The target was prefoldin subunit alpha from Archaea.

Target sequence: MEEKNQDQEKYLQLQILTQQIQYYQENIQVIEQNQIELQNLKNSLDEFKKIEKNKKILVPLGQNIFSKATLENSEDVIMGVGSSILIKKTLEEAKESIKKQEEELNVVFKQLQEEMQKTYSKFEELQKDS

Starting nanobody, numbered sequentially along the chain: QVQLQESGGGLVQPGGSLRLSCAASGFVALILNLRWYRQAPGEEREFVAFIDRWDGITNYADSVKGRFTISRDNGKNTLYLQMNSLKPEDTAVYFCVAEGRRGRQSWGQGTQVTVSS

Structure prediction before any mutation:
Amino acid sequence: MEEKNQDQEKYLQLQILTQQIQYYQENIQVIEQNQIELQNLKNSLDEFKKIEKNKKILVPLGQNIFSKATLENSEDVIMGVGSSILIKKTLEEAKESIKKQEEELNVVFKQLQEEMQKTYSKFEELQKDS
Amino acid sequence: QVQLQESGGGLVQPGGSLRLSCAASGFVALILNLRWYRQAPGEEREFVAFIDRWDGITNYADSVKGRFTISRDNGKNTLYLQMNSLKPEDTAVYFCVAEGRRGRQSWGQGTQVTVSS
């Protein structure tokens, strides 16, 4: 009876640790996807900077339908910041904003990795006591 | 998973002041922009104030410009709203809202602000 309760308690604790590991993994995936998106945005801004004033471009409307447009210039962009708020920024201002976001993502990523490693260590120690 | 907890609401006389706080927790909350909305009884939720956590750019609803000041403490992941010169029409539940890069919003429970004689 007492030994069965201890085994049941150990099993529940392992389940909790497993759920915590999954939670950290899911959050790491969110952070990694954001990191990829910021890297792609940085690359796109670098290529956008190279585009000539008044370059003719195709604007996708969806489902392989396009409209013709002329790009006024590549000196600035309009960034959405949520709540239908649009902010005009130079390319350098936009790149600096992206850099700050990347730095914060990296801090959160490292924090998540550290917490997940601690949880793995607890899981391994609990299994060894068997 | 993002958890938001507002505080600082209460009853105040017209012309008075209140300071609202929103504490955000959860790993993803550390990289989200936070903002204030409010909802008066029988009305839709309306935008109040925004601050960009990375460059500090602010935006306010016209009805609160010059009276309300939004600020943040990224170290504590806390958003503040200093409300001065309060009017009866400012009476509402004030919500802290986190918004991710893909537009998904997480809402707090809200804190009641009542401006009455």

All structures and binding effects described here were computed, and none was measured.

Step 1 was F27L, which lowered predicted affinity. In the parent, the starting nanobody, Phe27 of CDR1 lay against the target's Tyr23, Tyr24, Val108, Gln111 and Leu112. The variant had no reliable pose. Leucine is smaller and may have covered this broad patch less well in that binding arrangement.

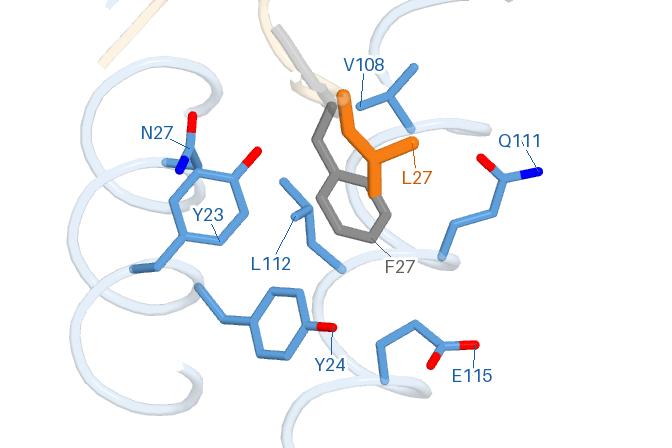
F27L near target Tyr23, Tyr24, Val108 and Leu112, with the old side chain gray, the new one orange and target residues blue. The close-ups each come from a single predicted structure, whose polar contacts are dashed; the description keeps to bonds found in a majority of the models.

Step 2, F50W+I57T+Q105E, weakened the modelled interaction. In CDR2, Phe50 had touched target Val81 and Ile57 had touched target Ile87, while Gln105 of CDR3 had no lasting contact. The variant could not be placed with confidence, so the responsible substitution remained unclear.

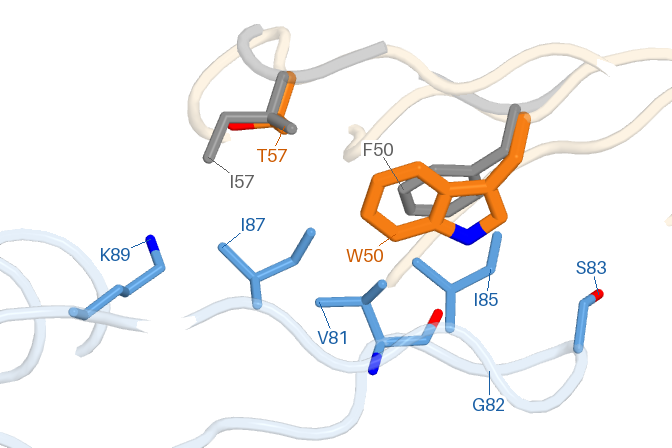
F50W and I57T laid onto the parent's pose, near target Val81, Ile85 and Ile87.

In step 3, F27L+N59R+R101H was expected to reduce affinity. Besides repeating F27L, it altered Asn59, which rested on target Ile85, and Arg101, which formed a salt bridge with target Glu37 and contacted Leu38 and Gln101. No dependable pose emerged. Histidine is shorter and mostly neutral, making it an unlikely replacement in that bridge.

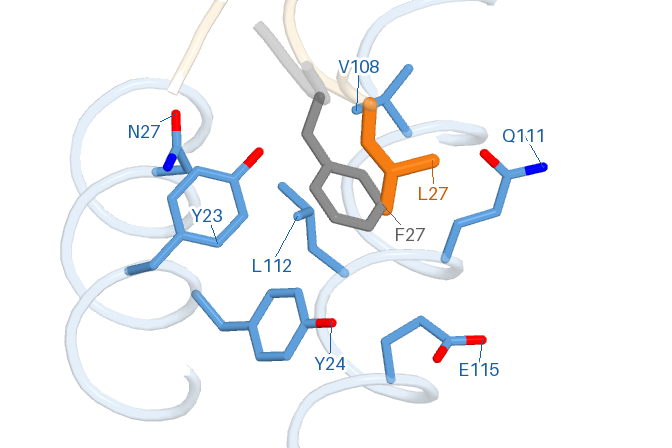
F27L beside target Tyr23, Tyr24, Asn27 and Leu112.

Step 4 introduced W54F+I57G+R104G, and predicted affinity was lower. Binder Trp54 had lain along target Lys100, Gln101 and Glu104, hydrogen bonding to Glu104 and, through the backbone, to Lys100. Phenylalanine has no side-chain donor, and glycine cannot reproduce the contact of Ile57 with target Ile87. Binder Arg104 had no stable partner. With the new pose uncertain, these losses were only possible causes.

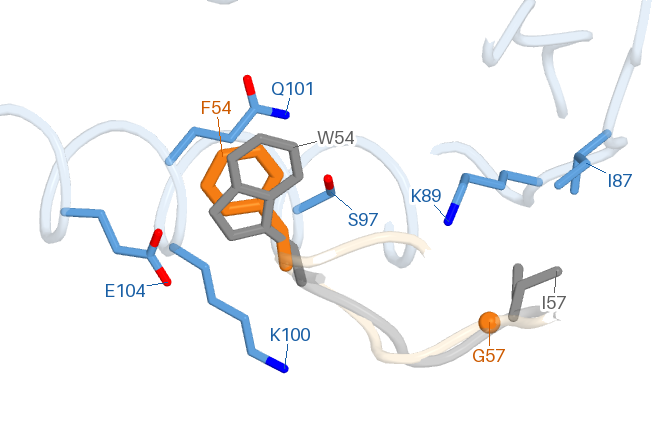
W54F and I57G near target Ile87, Lys100, Gln101 and Glu104.

With F27Y+R53I+R101W in step 5, the modelled interaction got weaker. Binder Arg53 and Arg101 had paired with target Glu104 and Glu37, respectively. Replacing both charges with hydrophobic groups plausibly left those acids unpaired, although no trustworthy pose showed this or revealed the effect of a hydroxyl at position 27.

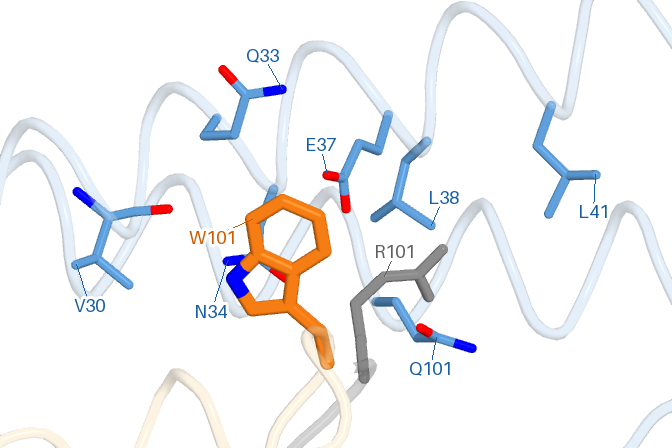
R101W laid onto the parent's pose, near target Asn34, Glu37, Leu38 and Gln101.

Step 6, L30R+D52Y+I57V, also gave lower predicted affinity. Binder Leu30 had contacted target Val108, Asp52 had grazed Lys89, and Ile57 had met Ile87. The binding mode became uncertain. Putting a charge beside a valine and removing an acid near a lysine could each have been costly.

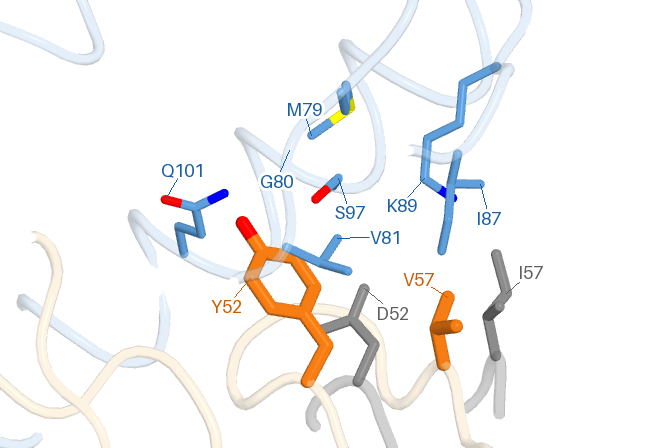
D52Y and I57V near target Val81, Ile87 and Lys89.

Step 7 combined D55L+I57L+R101Y and was expected to reduce affinity. It removed the charges behind the salt bridges from binder Asp55 to target Lys89 and from Arg101 to Glu37. That seemed more disruptive than exchanging isoleucine for leucine beside target Ile87, but there was no reliable pose to check.

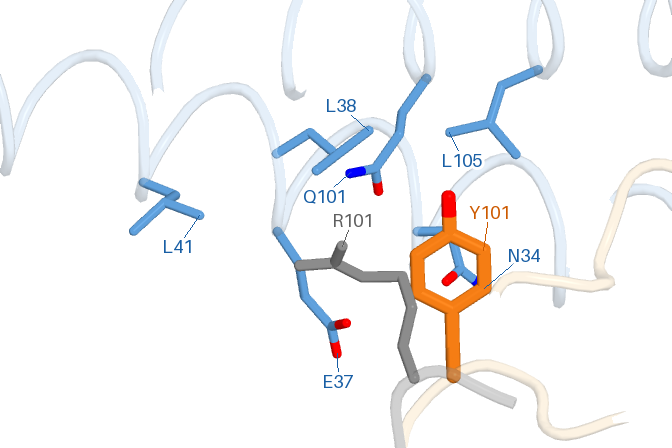
R101Y laid onto the parent's pose, near target Asn34, Glu37 and Leu38.

In step 8, F27L+F50W+R53K was expected to enhance affinity. The larger ring of Trp50 reached target Met79 and Ile87 as well as Val81, and Lys53 kept the salt bridge to target Glu104. CDR1 rearranged its contacts: Leu27 met target Asn27 in place of the patch Phe27 had covered, Leu30 moved from Val108 to Val30 and Asn34, and Ala29 gained Glu104. Binder Ile31 lost target Ile31 and Leu105.

F27L alone had lowered predicted affinity, and F50W had been part of an unfavorable set, so the benefit appeared to depend on the combination. This variant became the parent.

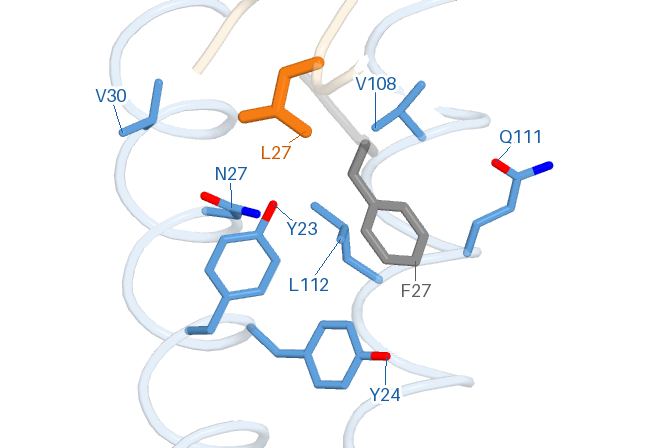
F27L near target Tyr23, Tyr24, Asn27 and Val30.

Step 9, L30F, made the modelled interaction much weaker. Binder Leu30 had sat against Val30 and Asn34 on a target helix, and the variant had no dependable pose. A rigid, bulkier ring may not have fitted where the branched aliphatic chain did.

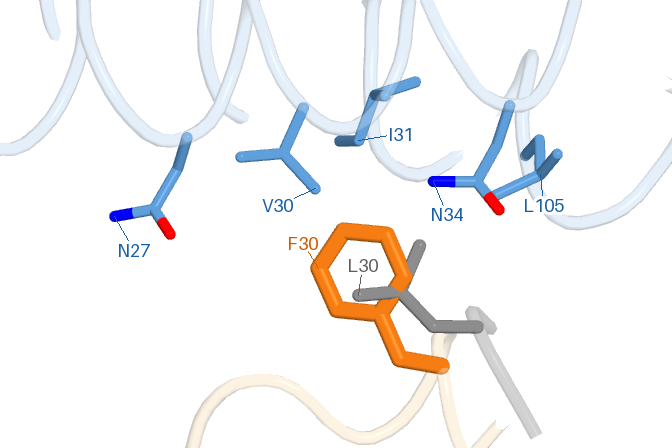
L30F near target Val30, Ile31 and Asn34.

After A29S+K53S+D55N in step 10, predicted affinity was far lower. Binder Ala29 had touched target Glu104, while Lys53 and Asp55 had formed salt bridges with Glu104 and Lys89. The pose was unresolved, but neutralizing both bridges was a likely cause, since serine and asparagine offer hydrogen bonds without a complementary charge.

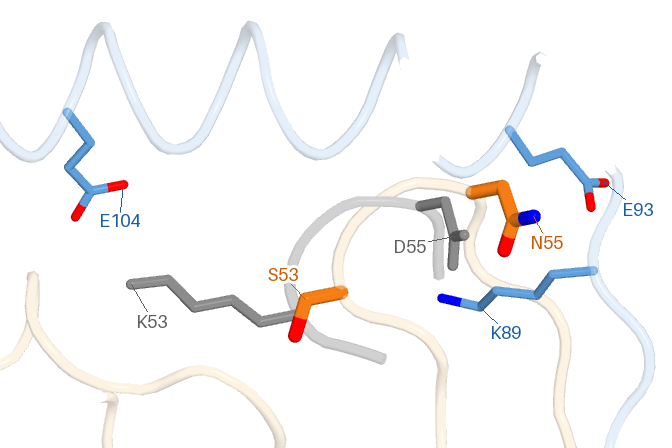
D55N and K53S laid onto the parent's pose, near target Lys89 and Glu104.

Step 11, W54Y, made the modelled interaction much stronger. In the parent, Trp54 had contacted target Ser97, Lys100, Gln101 and Glu104 but no longer hydrogen bonded to Glu104. Tyr54 formed that bond and retained both the backbone bond to Lys100 and the packing against Lys100 and Gln101. Elsewhere, binder Leu32 gained target Gln101 and Asn59 gained Ile85. A smaller ring tipped with a hydroxyl appeared well suited to these long polar side chains, covering their aliphatic stems while donating to the acid. W54Y was carried forward.

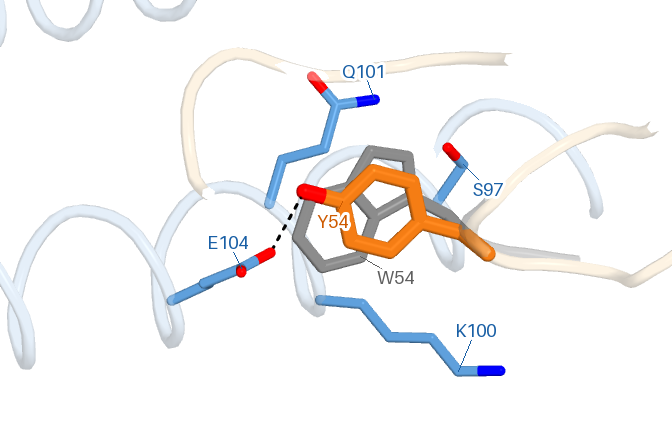
W54Y among target Ser97, Lys100, Gln101 and Glu104.

Step 12, W50F+Y54E+D55E, was expected to reduce affinity sharply. It shrank the ring covering target Met79, Val81 and Ile87, replaced Tyr54 with an acid beside target Glu104, and lengthened the acid paired with Lys89. Lost packing and charge repulsion were reasonable explanations, though no credible pose was obtained.

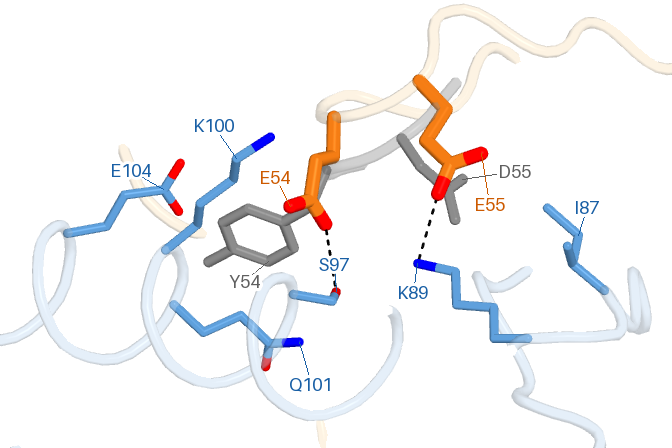
Y54E and D55E near target Lys89, Lys100 and Glu104.

For D52N+Y54V+D55H in step 13, predicted affinity was much lower. Binder Asp52 and Asp55 both formed salt bridges with target Lys89 in the parent, and both charges were removed. Valine also lacked the ring and hydroxyl that Tyr54 presented to target Lys100, Gln101 and Glu104. The variant's placement was uncertain, and the effects could not be separated.

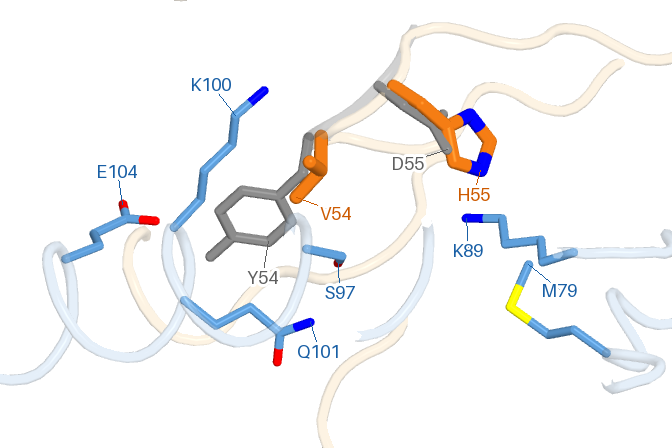
Y54V and D55H laid onto the parent's pose, near target Lys89, Gln101 and Glu104.

Step 14 brought N33S+I57T+Q105E, and the modelled interaction got stronger. Ile57 had by then only brushed target Ile87, whereas Thr57 hydrogen bonded to Lys89. Ser33 and Glu105 made marginal contacts with target Val81 and Gly82, where their predecessors had no lasting ones. Binder Arg35 traded a hydrogen bond to the Val81 backbone for packing on that residue, Glu99 also gained Val81, Asn59 shifted from Ile85 to Ile87, and Tyr37 lost its bond to target Ser83.

The threonine hydroxyl may have helped, but no variant isolated it, and I57T+Q105E had accompanied a predicted loss in step 2 on a different background. All three substitutions entered the parent.

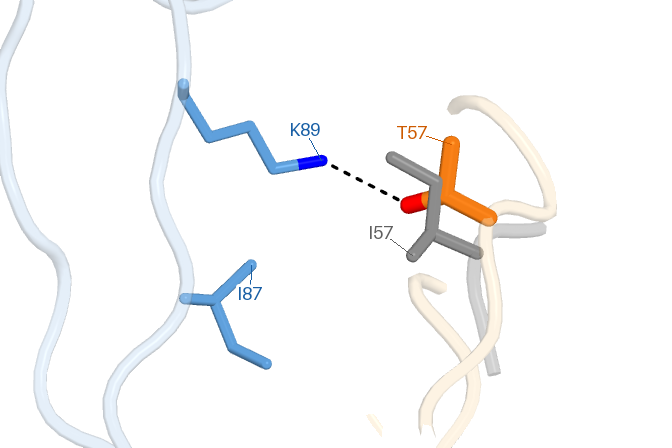
I57T beside target Ile87 and Lys89.

Step 15, L27T+S33E+R35Q, gave far lower predicted affinity. Thr27 hydrogen bonded to target Asn27 and touched Ile31, replacing the packing of Leu27 on Asn27 and Val30. Glu33 pressed against target Val81, while Gln35 left Val81 and only skimmed Gly82. Binder Glu99 lost Val81 too. Placing an acid against a hydrophobic residue while removing the arginine there may have outweighed the new hydrogen bond.

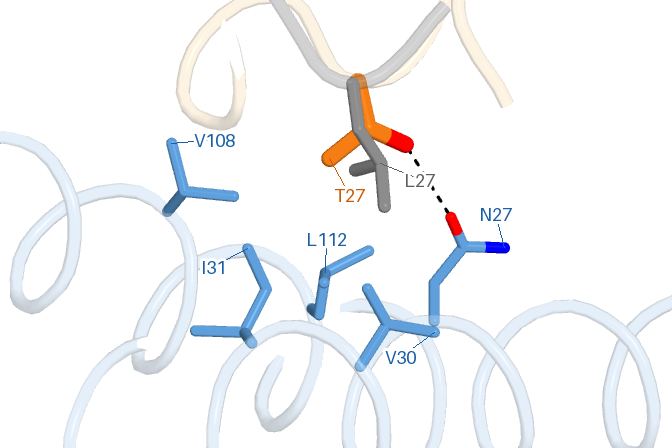
L27T near target Asn27, Val30 and Ile31.

The best design came from step 14. It carried F27L+N33S+F50W+R53K+W54Y+I57T+Q105E, with a confidently modelled interface and much higher predicted affinity than the start.

Final sequence: QVQLQESGGGLVQPGGSLRLSCAASGLVALILSLRWYRQAPGEEREFVAWIDKYDGTTNYADSVKGRFTISRDNGKNTLYLQMNSLKPEDTAVYFCVAEGRRGRESWGQGTQVTVSS

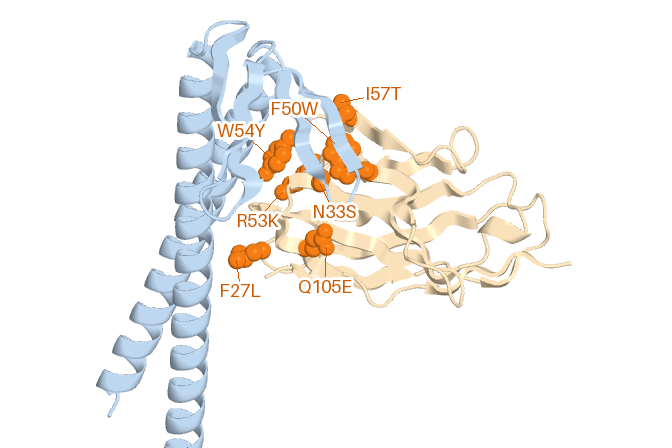
The final complex, with the target pale blue, the binder pale orange and side chains that differ from the start as orange spheres.

The predictions favored a binder that covered the target's hydrophobic strands and matched the nearby charges, with CDR2 doing much of both. Tryptophan at binder position 50 spanned target Met79, Val81 and Ile87, supported by Phe47 on Ile85 and Arg35 on Val81. Acids at 52 and 55 and a hydroxyl at 57 surrounded target Lys89. Target Glu104 was met by a positive charge at 53 and by tyrosine at 54, the clearest single gain. On the target's Asn27–Glu37 helix, the favored arrangement had leucines at 27 and 30, Arg101 hydrogen bonding to Asn34, and Arg102 and Arg104 at Glu37.

The predictions disfavored phenylalanine at 30 and, within combined substitutions, neutralizing the partners of Lys89 or Glu104, replacing Arg101, removing the donor-bearing ring at 54, or placing an acid at 33 while losing Arg35. Leucine at 27 was favored only together with Trp50 and Lys53, so these preferences are best applied as a set.